# Side-chain replacements in a minibinder for a NUDIX protein

How can a binder cover greasy side chains interspersed with charged ones? This site, on a NUDIX domain-containing protein from a Candidatus Saccharibacteria bacterium, mixes leucines, valines and a tryptophan with several glutamates. All structures and binding outcomes here are computed, not measured.

Target: MSKYPDVPLITWSDKVVGEAQLSVIRELELPARVARVFMLNDDGEILLQKRSGSVNNPGLIDCSADGWVDTTDLSEEGEVGDYLVAARRETQEELGIEVGEKLQVIGHYLLRGAVEIPEWTKLYIAPYDEKTDGEVKPNDEVQEVTWMCPNDVIELSEQQPEVFEPGARLAIQKLNNFLESQNFKINNYN

Starting binder, 90 residues and the first lead: MRAEVYNEDDNLLILFSNVTKEELDDAELDFVKDFDPEAFGVTTPKQIYATFAYFVMKKLGLDILEIRFDSGKIIRMRLKDGKLSAETFN

In silico complex, binder last:
């Protein structure tokens, strides 16, 4: 029995045309959808997770939350493979946080190389507020979580790229570019 | 009428049922207009043939297609109500 729901079958232009077992996607080396989330606190720090020993890429530093978009991720219109629904689901499952309407897309890109199959990715940010979101509660797939300022994250990703999950490394670069474009108060981060 | 696409390097065979050679050739011409593998960095024949397979299914409305591997693994694709589905079995 498969332990994982089917995933959307997508074109190379990220258009959903159907559904497939993930094993089919892997065998044919076709792209799959990934939702990635960074949470940011009031101090401008980025929440990172460290993957547990029980998952793929154990011990690597990753986004706040992420995962494959699957066919249970239904849009309001009932279409499979909705990125936003997946981002909400993964954040709740991995961190215990209901982000709701706070997610903002900051990137939509195809990641190739360094990953097993091509990843069509939507990257989100959300503000974290302890009063409304409560304590971060990692699940069994997350070894620990850490808040880091953007300068430290970028420096670490450049000095020790091997300690990062490959998709997270690109996502961090995308996040940094976004933050620099918003307000130059963080431009000293370069 | 039955048409086949065989890729020797990846040891796979795609079987198209109820497709004429002319229909398959026309679909191939449309495929190359609609899909630019360099734009997505697609370099392996497996990726190209797999993409072509579901393009043909959608374009021609084929109910079923099989991709068979020398290992004995079979990927079966189905089209129902405009939606593709795909699963694997030995």
């Amino acid at each position: 029995m498969s332990k994982y729901p089917d995933v959307p079958l997508i074109t190379w232009s990220d258009k959903v045309v159907g559904e497939a077992q993930l094993s089919v996607i892997r065998e044919l080396e076709l792209p799959a959808r990934v939702a990635r989330v960074f949470m940011l606190n009031d101090d401008g720090e980025i929440l990172l997770q460290k993957r547990s020993g029980s998952v793929n890429n154990p011990g690597l530093i990753d986004c706040s939350a992420d995962g494959w978009v699957d066919t249970t991720d239904l849009s309001e219109e009932g279409e499979v493979g909705d990125y936003l629904v997946a981002a909400r689901r993964e954040t709740q499952e991995e961190l215990g946080i209901e982000v709701g309407e706070k997610l903002q897309v900051i990137g939509h890109y195809l990641l190739r190389g360094a990953v097993e199959i091509p990843e069509w990715t939507k990257l989100y940010i959300a503000p974290y507020d302890e009063k409304t979101d409560g304590e971060v509660k990692p699940n069994d797939e997350v070894q620990e979580v850490t808040w880091m300022c953007p300068n430290d994250v970028i420096e670490l990703s450049e000095q020790q790229p091997e300690v990062f999950e490959p998709g997270a490394r690109l996502a961090i670069q995308k996040l940094n570019n976004f933050l620099e474009s918003q307000n130059f108060k963080i431009n000293n981060y370069n | 009428m039955r048409a086949e696409v065989y890729n020797e390097d990846d040891n796979l065979l795609i079987l198209f049922s109820n497709v004429t050679k002319e229909e398959l050739d026309d679909a191939e011409l449309d495929f190359v207009k609609d899909f630019d593998p360099e734009a997505f960095g697609v370099t392996t024949p497996k990726q190209i043939y797999a993409t072509f397979a579901y393009f043909v299914m959608k374009k021609l409305g084929l109910d079923i297609l099989e991709i068979r591997f020398d290992s004995g693994k079979i990927i079966r694709m189905r089209l129902k109500d405009g939606k593709l589905s795909a699963e694997t079995f030995n």

Replacements are always in the binder.

## Mutant 1: F35Y + K46P + K83R + S85Y

F35 rests on target W12, and helical K46 pairs with target E27. K83 and S85 graze the target. Should these replacements raise or lower predicted binding?

Result: Lower it, most likely. Y35 leaves W12, and P46 keeps only target L28, forfeiting a salt bridge and hydrogen bond. Those losses may outweigh Y85's new packing on target E19.

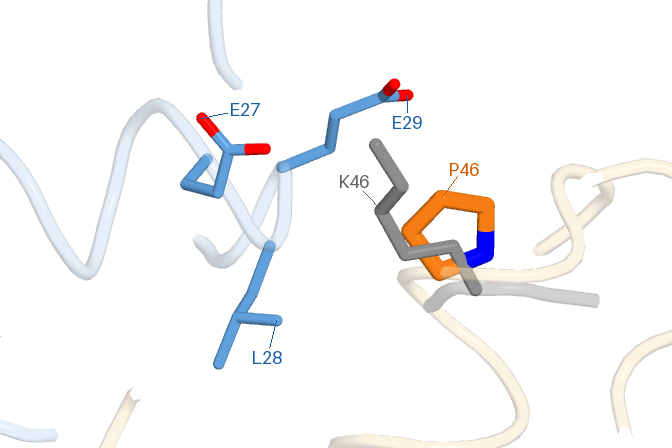
K46P beside target E27, L28 and E29, with the old side chain gray, the new orange and the target blue. These views use one predicted model apiece and draw its polar contacts as dashes; the text goes by what most predictions agree on, which may be fewer bonds.

## Mutant 2: Q47H + L84E

Q47 lies against target W12 and hydrogen-bonds to target E29's backbone. L84, on the strand pairing with the target, covers its L9 and V17. What happens to predicted binding?

Result: It becomes far weaker, and no reliable pose emerges. A carboxylate probably suits that greasy patch poorly, though H47 may share the blame.

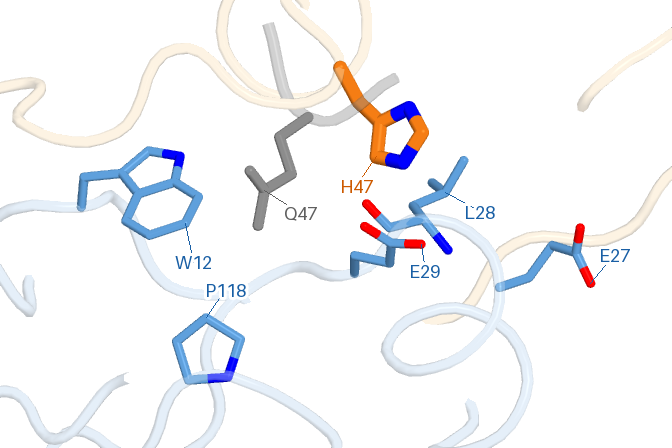
Q47H, overlaid on the earlier pose, with target W12, E27, L28, E29 and P118.

## Mutant 3: F35I + F40L + G41Q + Q47M

F35, F40 and Q47 all meet target W12, while G41 brushes target R112. Is this mutant predicted to bind worse than the current lead?

Result: Yes, far worse. The binder shifts, I35 only skims W12, and L40 and Q41 make no lasting contact. M47 still packs but lacks glutamine's hydrogen-bonding amide. Any of these could contribute.

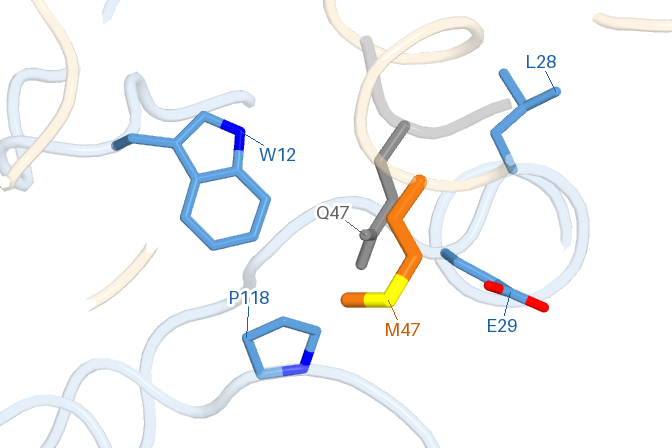
Q47M with target W12, L28, E29 and P118.

## Mutant 4: E87K

E87, on the pairing strand, lies against target Q21. Does lysine strengthen, weaken or preserve predicted binding?

Result: It strengthens it, and this becomes the current lead. K87 still touches Q21, while binder A86 gains target A20 and binder T88 hydrogen-bonds to target S23. No salt bridge appears, but positive charge plausibly suits this acidic surface.

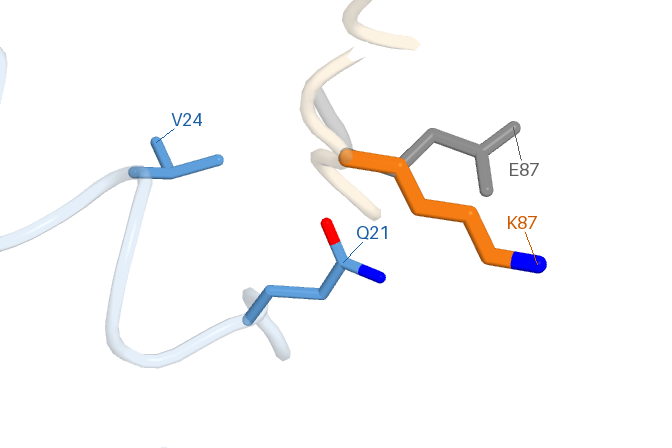
E87K with target Q21 and V24.

## Mutant 5: F40L + Y54H + I75V + A86F

F40 touches target W12 and L110, and Y54 hydrogen-bonds to target I10's backbone. I75 and A86 flank target V24. Is the interaction likely to be reinforced?

Result: No, it is predicted to be badly undermined, leaving no dependable pose. Phenylalanine may be too bulky for alanine's place between the paired strand and the target helix, but its effect is not isolated.

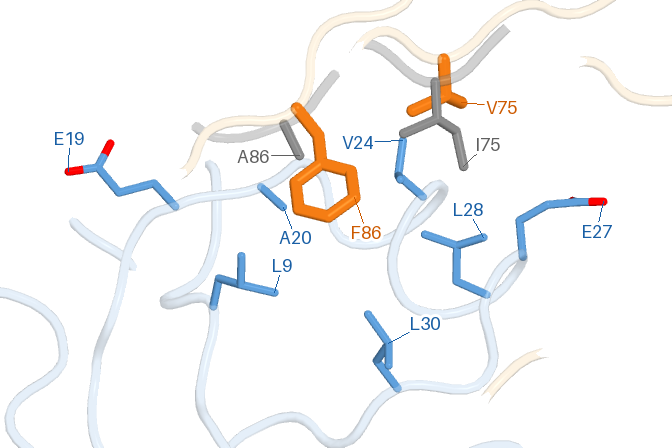
A86F and I75V with target residues including A20, V24 and L28.

## Mutant 6: Y54I + K58F

Y54 bonds to target I10's backbone, while K58, a helical turn away, has no stable contact. Is this pair favourable for predicted binding?

Result: Favourable, and it becomes the current lead. I54 gives up the hydrogen bond and only grazes target L9 and L30, but F58 reaches target V17. Covering that valine with a ring may repay the loss.

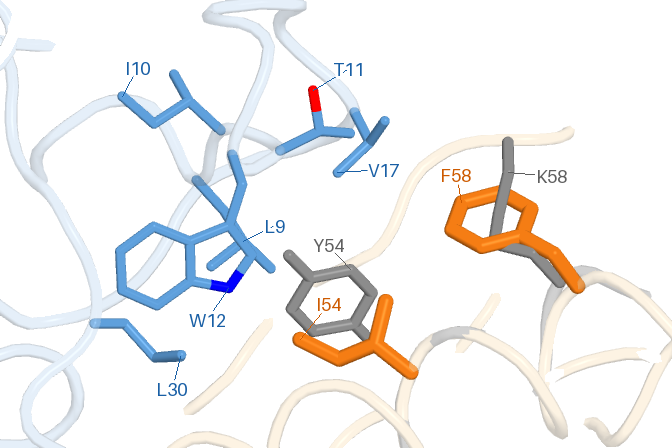
Y54I and K58F with target L9, I10, T11, W12, V17 and L30.

## Mutant 7: F40L + K46L + I75M + S85V

F40 touches target W12, S13 and L110, and K46 pairs with target E27. I75 covers the target helix, and S85 skims target E19. Should predicted binding rise or fall?

Result: Fall, most likely. M75 and V85 keep their contacts, but L40 retains only W12. L46 packs on target L28 and E29 without lysine's salt bridge or hydrogen bond, a plausible cost.

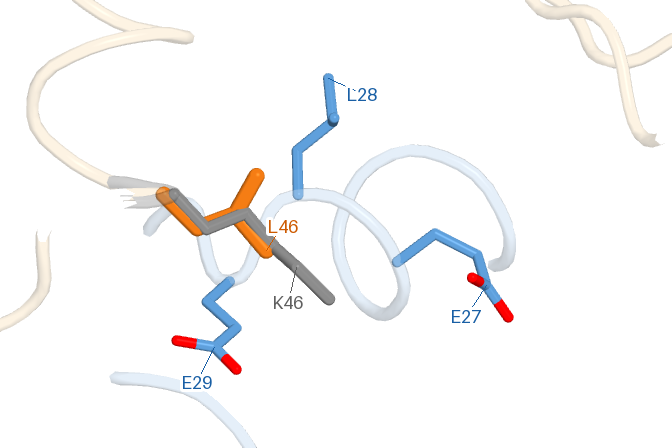
K46L with target E27, L28 and E29.

## Mutant 8: M77G

M77, in a strand, only brushes target L28. What does glycine do to predicted binding?

Result: Binding becomes weaker. G77 loses that touch, and packing on target S13 and A20 disappears elsewhere. Glycine may loosen the sheet supporting the interface.

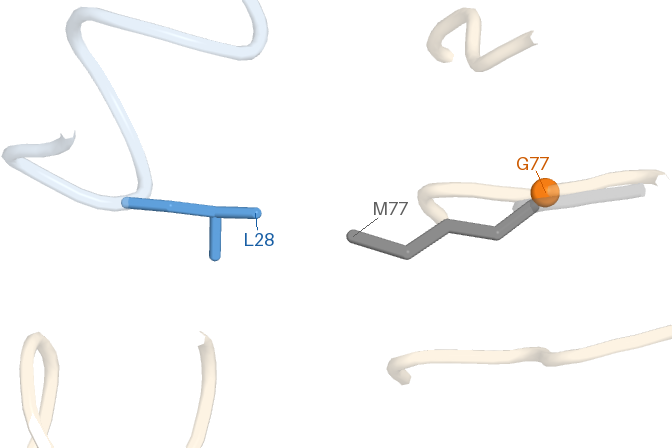
M77G with target L28.

## Mutant 9: L13K + F40S + P45V + K83R

L13 and P45 have no lasting target contact. F40 touches target W12, S13 and L110, and K83 grazes target V17 and E79. Is this mutant predicted to bind worse?

Result: No, better, and it becomes the current lead. R83 forms a salt bridge with E79, S40 keeps only W12, and K13 and V45 stay clear. The ring at 40 appears dispensable here, but no single replacement can be credited.

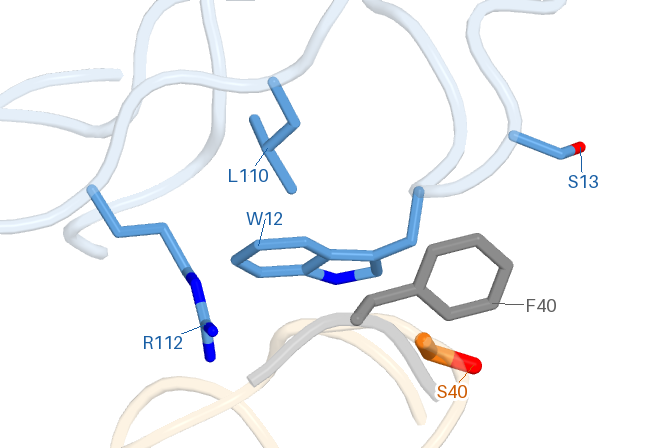
F40S with target W12, S13, L110 and R112.

## Mutant 10: S85K

S85 skims target E19. Does lysine strengthen, weaken or preserve predicted binding?

Result: It preserves it, and the current lead stands. K85 also only skims E19, so a nearby opposite charge does not guarantee a salt bridge.

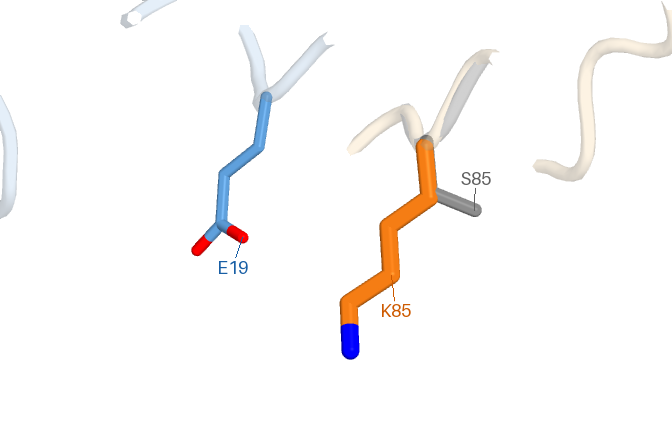
S85K with target E19.

## Mutant 11: V5E

V5, in the first strand, makes no persistent target contact. Is glutamate likely to reinforce the interaction?

Result: No, predicted binding is left about as is, and V5 stays. E5 is probably too distant for its charge to matter.

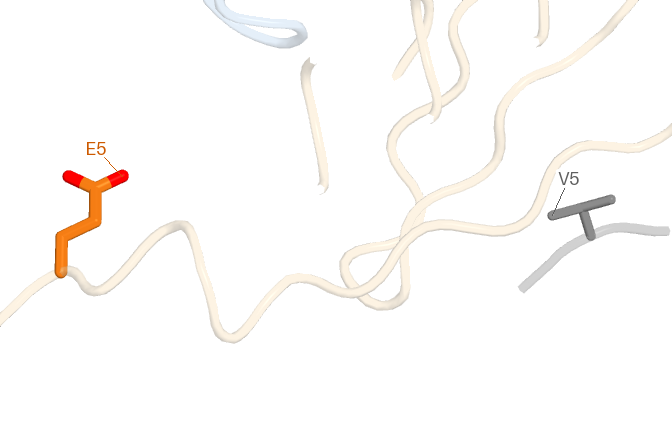
V5E, with the old binder overlaid on the new pose and no target residue near enough to draw.

## Mutant 12: R83K

R83 forms a salt bridge with target E79. Is returning to lysine favourable or unfavourable for predicted binding?

Result: Neither, so R83 stays. K83 makes the same bridge, suggesting that arginine alone does not explain mutant 9's gain.

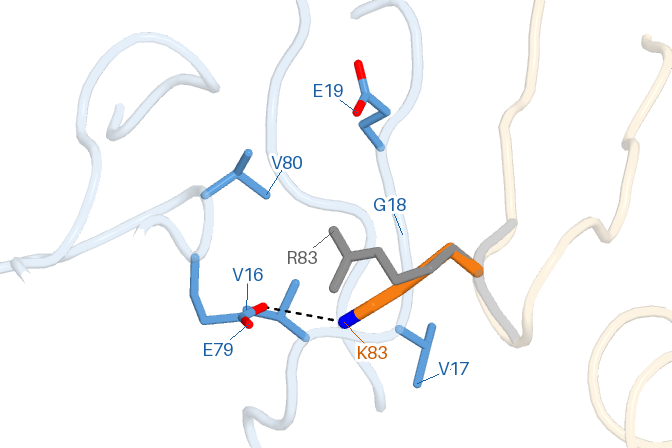
R83K with target V16, V17, G18, E19, E79 and V80.

## Mutant 13: M57A + S85K

Helical M57 has no stable target contact, and S85 grazes target E19. Should this pair raise or lower predicted binding?

Result: Lower it, most likely. Neither position's contacts change, so they offer no explanation. Since S85K alone is neutral, suspicion falls on M57A, which may remove packing within the binder.

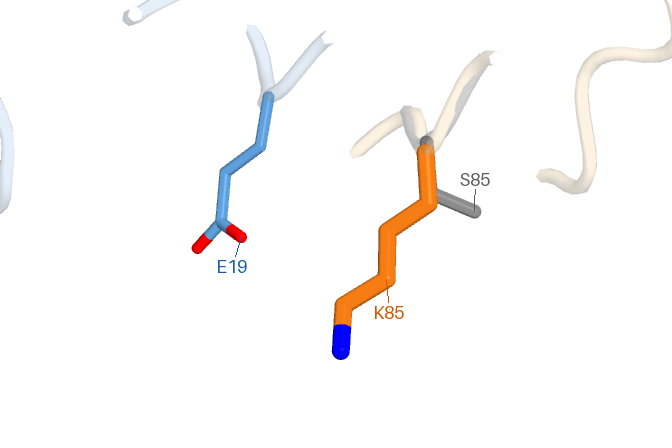
S85K with target E19.

## Mutant 14: T88L

T88 hydrogen-bonds to target Q21 and S23 and touches target V24. What does leucine do to predicted binding?

Result: Very little, and T88 stays. L88 loses the side-chain hydrogen bonds and V24 but keeps S23 packing and the backbone bond to Q21. The hydroxyl seems optional.

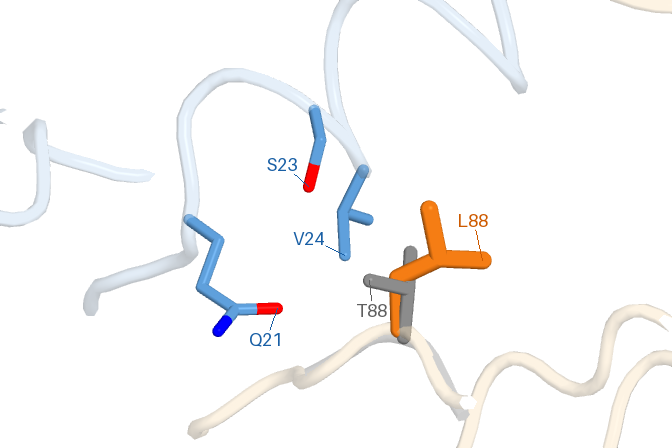
T88L with target Q21, S23 and V24.

## Mutant 15: K46E

K46 forms salt bridges with target E27 and E29 and hydrogen-bonds to E27's backbone. Is the glutamate mutant predicted to bind worse?

Result: Yes, worse. E46 still meets target L28, but loses those bonds and sits near the like charge of E29. Together with the proline and leucine mutants, this suggests a preference for positive charge here.

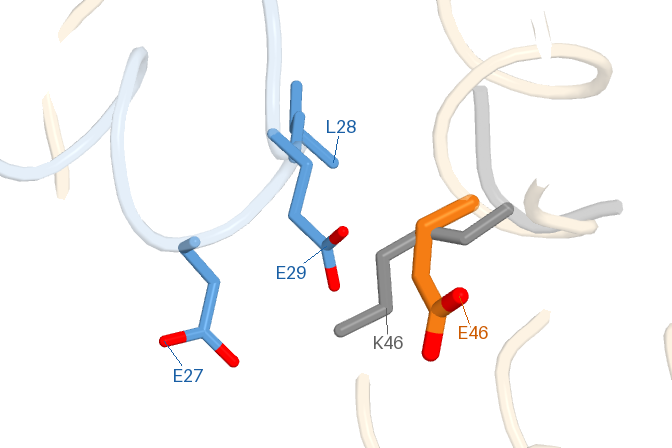
K46E with target E27, L28 and E29.

## The final design

Mutant 9 is the best overall, predicted to bind far better than the start, with a confidently modelled interface. It carries L13K + F40S + P45V + Y54I + K58F + K83R + E87K.

Final binder: MRAEVYNEDDNLKILFSNVTKEELDDAELDFVKDFDPEASGVTTVKQIYATFAIFVMFKLGLDILEIRFDSGKIIRMRLKDGRLSAKTFN

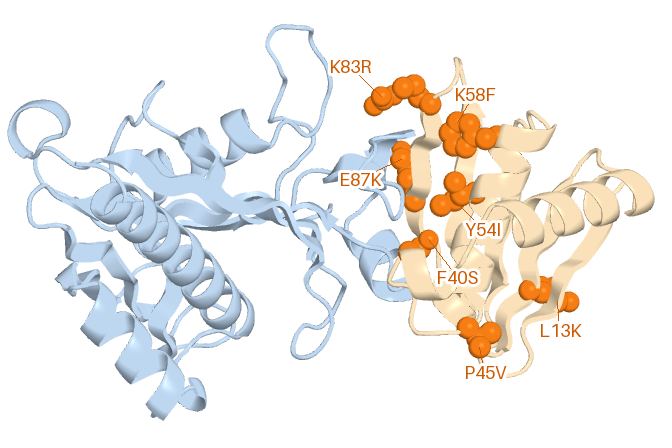
The final complex, with the target pale blue, the binder pale orange and side chains differing from the start as orange spheres.

## What this target wants

The predictions favor positive charge facing the target's glutamates: binder K46 at E27 and E29, K73 at E27, and arginine or lysine at 83 near E79. They also prefer lysine to glutamate at binder position 87.

Nonpolar side chains fill the space between. Binder A50, I67 and I75 cover target L28, F58 covers V17, and L84 covers L9. Binder Q47 and T51 offer polar groups around target W12, while the backbones of 84, 86 and 88 pair with the target's strand edge and adjoining loop. Positions 5, 85 and 88 show some tolerance.

The predictions argue against an acid at 46 and against trimming M77 or, probably, M57, even though neither methionine does much at the interface. Charge at 84, bulk at 86 and replacing Q47 also look risky, though these appear only in combined mutants.